# Fitting a nanobody to ABC-three component system middle component 6

The starting design is a 122-residue nanobody that sits against a mostly helical face of its target, ABC-three component system middle component 6 from Bacillales.

Target sequence: MILPQKHITLSESLFGFGGYILELLSEPKSIDMLWEEFSYSMEKGEYPFGHSFDNLVLVIDYLYIIDAIKIDRGRIFIK

Starting design: QVQLVESGGGLVQPGGSLRLSCAASGFTISDAGMGWYRQAPGKQRELVARFITDELKRYADSVKGRFTISGDNAKNTVYLQMNSLKPEDTAVYYCNAFLLVDRATGDVAEYWGQGTQVTVSS

Structure prediction before any mutation:
Amino acid sequence: MILPQKHITLSESLFGFGGYILELLSEPKSIDMLWEEFSYSMEKGEYPFGHSFDNLVLVIDYLYIIDAIKIDRGRIFIK
Amino acid sequence: QVQLVESGGGLVQPGGSLRLSCAASGFTISDAGMGWYRQAPGKQRELVARFITDELKRYADSVKGRFTISGDNAKNTVYLQMNSLKPEDTAVYYCNAFLLVDRATGDVAEYWGQGTQVTVSS
């Protein structure tokens, strides 16, 4: 029993948030636009989990690494 | 095997500068998400800077304009240039890497270095 708990939590915590962010990317957006839309969704209770801007940055990095998005001139596109 | 080794920390006066280095082995930094975090005593670890692409780097508001993250692919090393240091920047600084371990599932592994102490004191 060596390593699973050091790695598992991050992937699990990002899957739901990542899926939600992809839904917001029906049109290309900057990370700041995504943050504004997500913050509004939290205020309205449309998304049941709170995340920080730092978590959004992590999710975008994750989505880029798995090749789910591309980034061009600060705008984020679904691939 | 993956390893991240931070260096460059130390004691510095307010207004001073330091450059932290994170030497990576076992993977190529251009294939990974790379970032710097810090943790002050009694506080939670927080994002300082994250390198997503050359065109998209993100910084904590408290360090914007003072800190710069960069990478050197030839040395397989990520840097954090810290200028205009303040006592509030005192913390252990950690390098972080996200690596894709299974493309079919989208599974990533997260790795941390052991940290390097930065102390800003008059």
């Amino acid at each position: 029993m060596i390593l699973p708990q050091k790695h598992i939590t991050l992937s699990e915590s990002l899957f739901g948030f990542g899926g939600y962010i992809l839904e917001l990317l029906s049109e290309p957006k900057s990370i700041d636009m995504l943050w504004e839309e997500f913050s509004y969704s939290m205020e309205k209770g449309e998304y049941p989990f709170g995340h920080s801007f730092d978590n959004l940055v992590l999710v975008i990095d994750y989505l880029y690494i798995i090749d789910a998005i591309k980034i061009d001139r600060g705008r984020i596109f679904i691939k | 095997q993956v390893q991240l080794v931070e260096s460059g920390g130390g004691l510095v006066q307010p207004g001073g500068s330091l450059r932290l280095s994170c030497a990576a082995s076992g993977f190529t930094i251009s294939d990974a998400g790379m970032g710097w975090y810090r943790q002050a005593p009694g506080k939670q670890r927080e994002l300082v800077a994250r390198f997503i692409t050359d065109e998209l780097k993100r910084y904590a508001d408290s360090v914007k304009g003072r800190f710069t993250i960069s990478g050197d692919n030839a040395k397989n090393t990520v840097y954090l240039q810290m200028n205009s240091l303040k006592p509030e920047d005192t913390a252990v600084y950690y390098c972080n890497a996200f690596l894709l371990v299974d493309r079919a599932t989208g599974d990533v592994a997260e790795y941390w270095g052991q940290g390097t102490q930065v102390t800003v004191s008059s």

Every structure here is predicted, and every verdict on binding is computed from those structures rather than measured. Numbering runs sequentially along each chain and follows no antibody scheme.

In the binder's CDR2, R50 forms a salt bridge with target D61, and R58 forms one with target D32. Binder I52, T53 and L56 cover a patch that includes target I60, Y64 and I71, while framework residue L47 rests on target D54 and V57. CDR3 lies against target H7, L10, S11, L58 and Y62.

Each design makes a swap in the binder and is compared with the template, meaning the best design so far.

## CDR3 and CDR2 against target Y62 and I71

Variant G106P, modelled against the target, shows a large loss in predicted affinity. In the template, the backbone of binder G106 hydrogen-bonds to target Y62. With proline, the binder has no reliable placement. Proline's ring restricts the backbone, so it may prevent the loop shape that makes this bond possible.

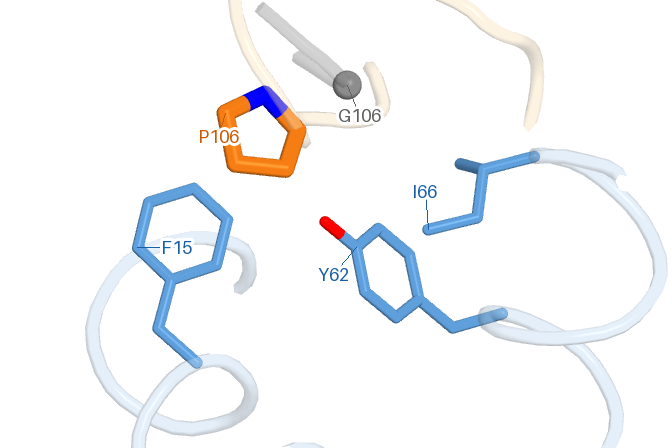
G106P is laid onto the template's pose, with the old residue gray, the new one orange, and target F15, Y62 and I66 blue. Throughout, dashed lines are the polar contacts of just the one model drawn; the text goes by what most predictions agree on, which may be fewer bonds.

A note on L56W: predicted binding goes down sharply. Binder L56 lies against target I71, whereas the tryptophan design yields no trustworthy pose. Both side chains are hydrophobic, so the likely trouble is the size and rigidity of the indole ring.

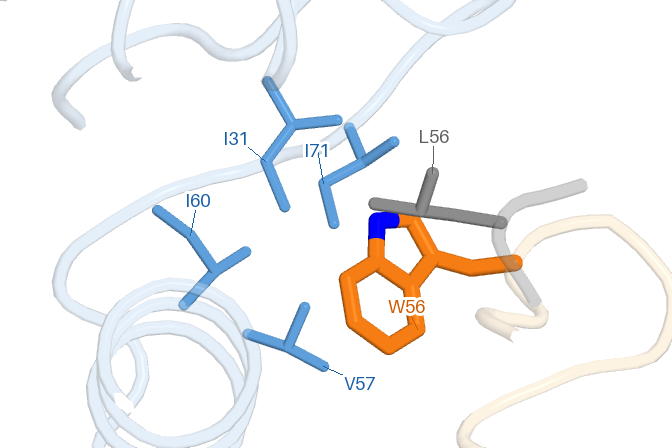
L56W is overlaid on the template's pose beside target I31, V57, I60 and I71.

## CDR3 near target H7, S11 and Y62

Let's talk about Y111M. It makes little difference to predicted binding. Neither tyrosine nor methionine keeps a lasting contact with the target, so the swap appears to have little to gain or lose. The template keeps Y111.

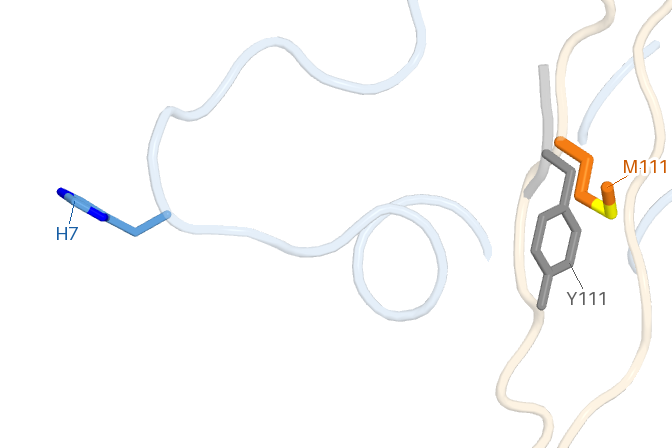
Y111M is shown with target H7.

What D107L does is leave predicted binding about as it was. Binder D107 has no consistent partner on the target, and leucine only grazes target S11. A hydrophobic side chain generally pays off when it is buried, and this one probably buries very little. The swap is not kept.

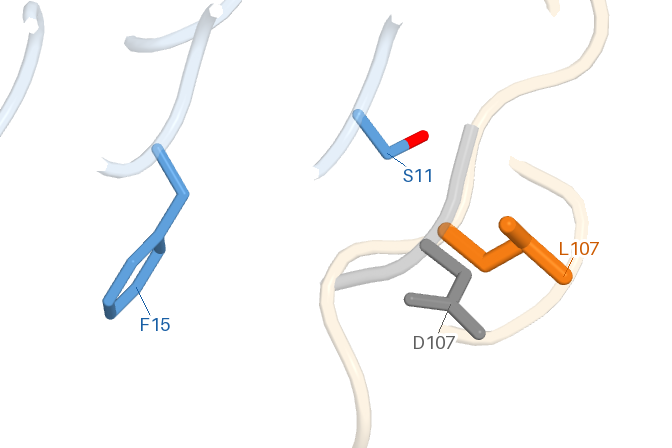
D107L is shown with target S11 and F15.

Variant G106R brings a large loss in computed affinity. Where glycine's backbone bonds to target Y62, arginine leaves the whole docking uncertain. Arginine lacks proline's ring yet fares badly too, which suggests that the position needs something particular to glycine: its small size, its backbone freedom, or both.

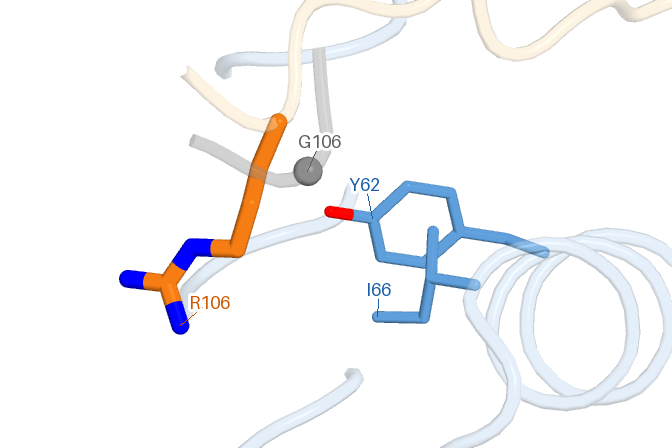
G106R is placed on the template's pose next to target Y62 and I66.

## CDR3 over the target's hydrophobic helical surface

A note on F98D: predicted binding falls steeply. Binder F98 rests on target L10 and L58, and with aspartate no convincing complex emerges. A charged group is costly to remove from water, and leucines offer it no compensating partner, which plausibly explains the loss.

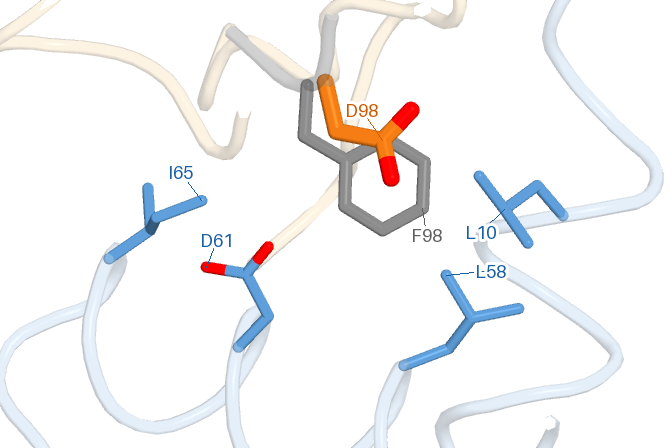
F98D is overlaid on the template's pose among target L10, L58, D61 and I65.

Now consider F98V. It badly hurts predicted binding. Valine keeps the position hydrophobic, yet this design also lacks a dependable pose. Its short side chain, branched close to the backbone, may fall short of target L10 and L58, which phenylalanine reaches.

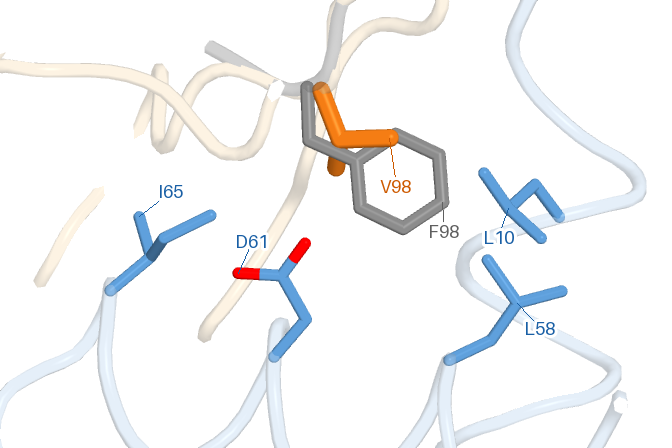
F98V is laid onto the template's pose among target L10, L58, D61 and I65.

What F98L does is boost predicted binding greatly. In place of phenylalanine's contacts with target L10 and L58, leucine settles against target L14, Y62 and I65. Elsewhere, binder L47 gains a backbone hydrogen bond to target D54.

Compare the residues tried at this position. Leucine is uncharged, longer than valine, and smaller than phenylalanine with its flat ring. The inference is that the site wants a hydrophobic side chain of a particular reach and shape, and that supplying one helps the framework seat as well. The F98L design becomes the template.

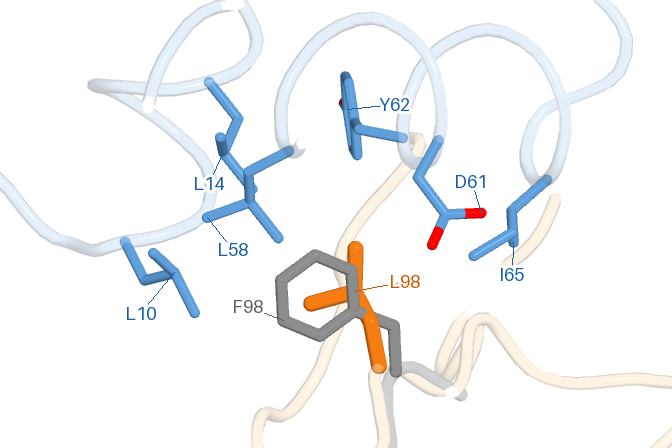
F98L is shown with target L10, L14, L58, D61, Y62 and I65.

Variant V108T, set against this new template, shows a large loss in predicted affinity. Binder V108 leans on target Y62 and makes a backbone hydrogen bond to target S11. Threonine still meets target Y62, but the hydrogen bond disappears and the binder shifts. Binder L98 also loses target L14, and binder G106 loses its bond to target Y62.

Threonine is nearly valine's shape, with a hydroxyl replacing a methyl. Polarity is therefore the likely cause, and its effects seem to spread along the loop. V108 stays.

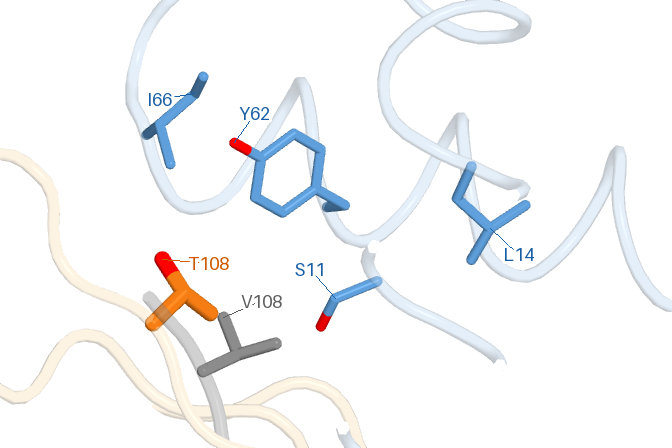
V108T is shown with target S11, L14, Y62 and I66.

## CDR2 beside target I31, F53 and V57

A note on R58V: predicted binding goes up. Binder R58 lies across target I31, F53 and V57 and forms a salt bridge with target D32. Valine keeps the hydrophobic contacts and gives up the bridge, while binder R50 loses touch with target L58.

The contacts alone do not explain the gain. Perhaps the salt bridge is worth less than the cost of holding a long, flexible arginine still, when compact valine can cover the same patch. The template now carries R58V/F98L.

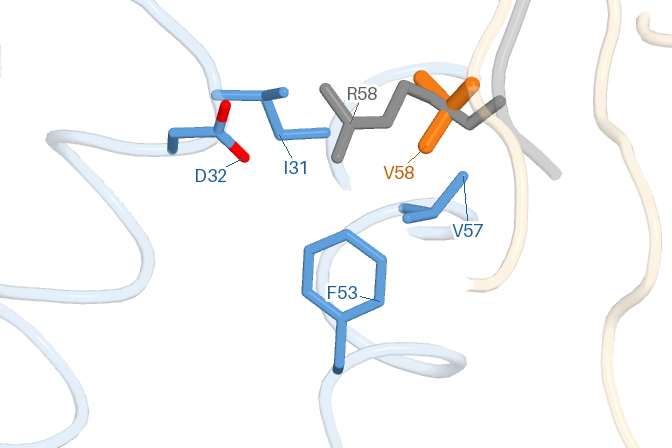
R58V is shown with target I31, D32, F53 and V57.

## The middle of CDR3

Let's talk about D107L on this updated template. It again leaves predicted binding essentially unchanged. Here aspartate brushes target S11, while leucine reaches target L3 and I8. Binder A109 gains contact with target H7, but binder V58 loses target I31. These changes may offset one another, and the swap is not carried forward.

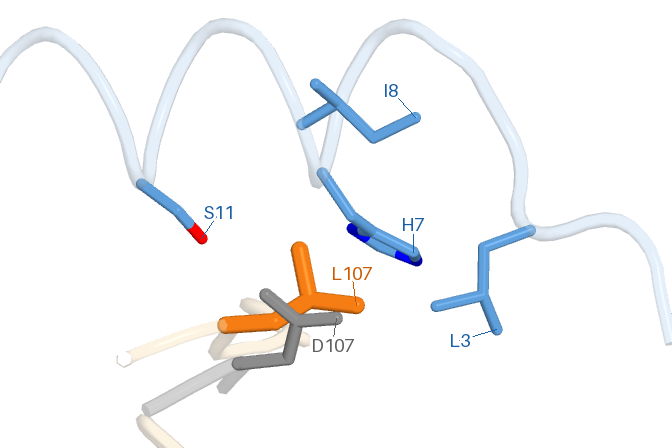
D107L is shown with target L3, H7, I8 and S11.

What R103I does is leave expected binding roughly where it was. Binder R103 only skims target D67, and isoleucine finds no regular partner. Opposite charges can look like an important pair, but so glancing an encounter apparently contributes little. The template keeps R103.

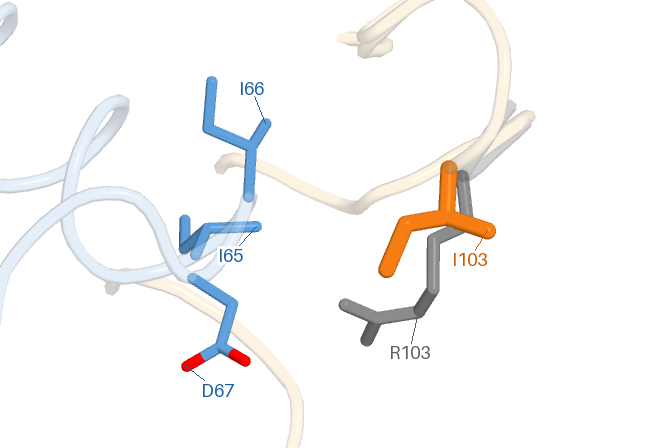
R103I is shown with target I65, I66 and D67.

## CDR1 by target D61, and CDR3 by target S11

Variant G33E gives a large loss in modelled affinity. Binder G33, in CDR1, sits just within reach of target D61 and I65, and the glutamate design cannot be placed with any certainty. Repulsion from target D61 could contribute, but so could simply adding a side chain where there was none.

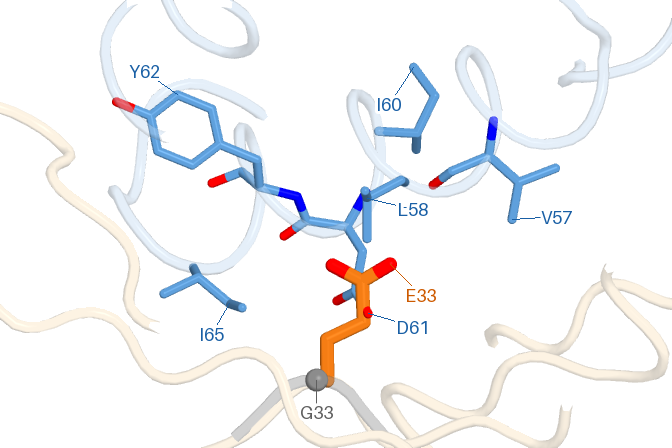
G33E is overlaid on the template's pose near target V57, L58, I60, D61, Y62 and I65.

A note on D107G: predicted binding more or less stays put. Glycine, like aspartate, makes only passing contact with target S11, and binder V58 slips off target I31. Aspartate, leucine and glycine all perform similarly, so this side chain seems to matter little. The template is unchanged.

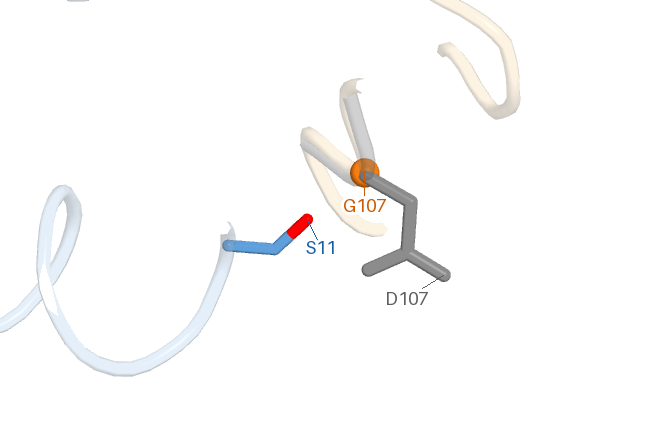
D107G is shown with target S11.

Now take G33R. It severely hurts predicted binding. Where glycine makes only faint contact, arginine presses against target D61, Y64 and I65 and forms a salt bridge with that aspartate. However, binder I52 loses target I60 and Y64, and binder L98 loses target L14.

Since both charges fare badly at this position, crowding is the more likely explanation. An attractive new interaction can apparently cost more than it earns if it unseats the neighboring packing.

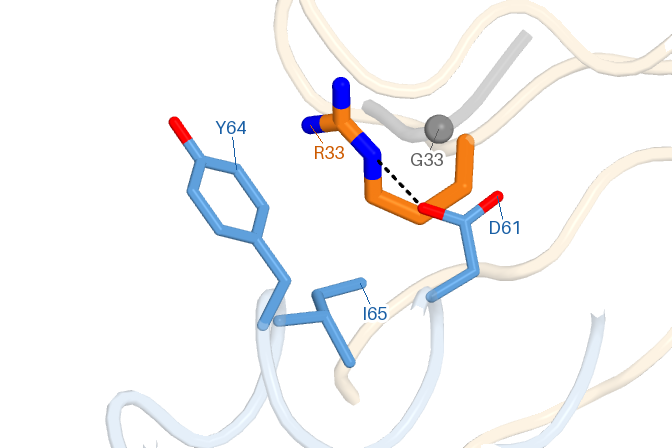
G33R is shown with target D61, Y64 and I65.

What G33W does is reduce predicted binding drastically. Glycine's light touch on target D61 and I65 gives way to a complex with no well-defined arrangement. Acidic, basic and aromatic replacements all do poorly, supporting the idea that the binder approaches this helix too closely to accommodate a large side chain. G33 stays.

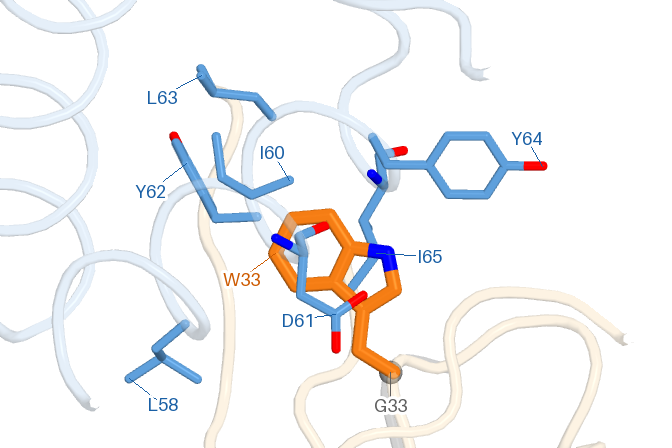
G33W is laid onto the template's pose beside target L58 and I60 through I65.

## The interface as a whole

The best design overall is R58V/F98L. It is predicted to bind far better than the starting design, and its interface is modelled with confidence.

Final design: QVQLVESGGGLVQPGGSLRLSCAASGFTISDAGMGWYRQAPGKQRELVARFITDELKVYADSVKGRFTISGDNAKNTVYLQMNSLKPEDTAVYYCNALLLVDRATGDVAEYWGQGTQVTVSS

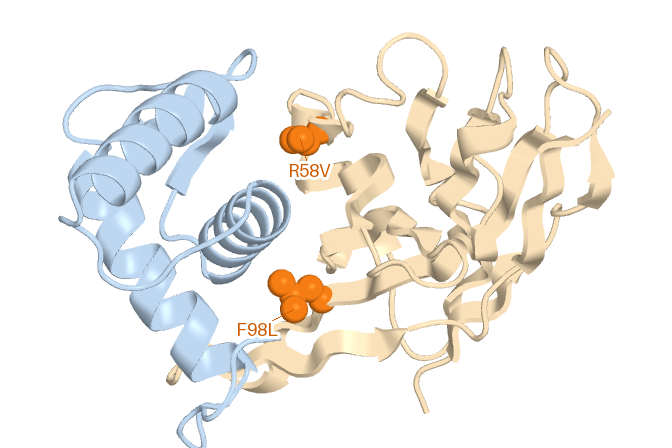
The final complex shows the target in pale blue and the binder in pale orange, with the R58V/F98L side chains as orange spheres.

The predictions favor a binder that covers this target's hydrophobic surface with well-fitted aliphatic side chains. Binder position 98 does best with leucine, against target L14, Y62 and I65. Position 58 prefers valine to arginine over target I31, F53 and V57, and position 108 prefers valine to threonine beside target L10, S11 and Y62. Glycine is favored at binder 106, whose backbone bonds to target Y62, and at binder 33, where room appears scarce.

The modelled interface also rests on binder L47 against target D54 and V57, the salt bridge from binder R50 to target D61, and binder I52, T53 and L56 across target I60, Y64, I71 and I76. Binder E55 bonds to the backbone of target R73 and G74, while binder L100 and E110 meet target I65 and L10, respectively. Of these binder positions only 56 is varied, so the preferences of the rest remain open.

The predictions argue against large side chains at binder 33, tryptophan at 56, aspartate or valine at 98, proline or arginine at 106, and added polarity at 108. They are largely indifferent to the swaps tried at 103, 107 and 111. Overall, they favor preserving hydrophobic fit and backbone hydrogen bonds over adding contacts or salt bridges for their own sake.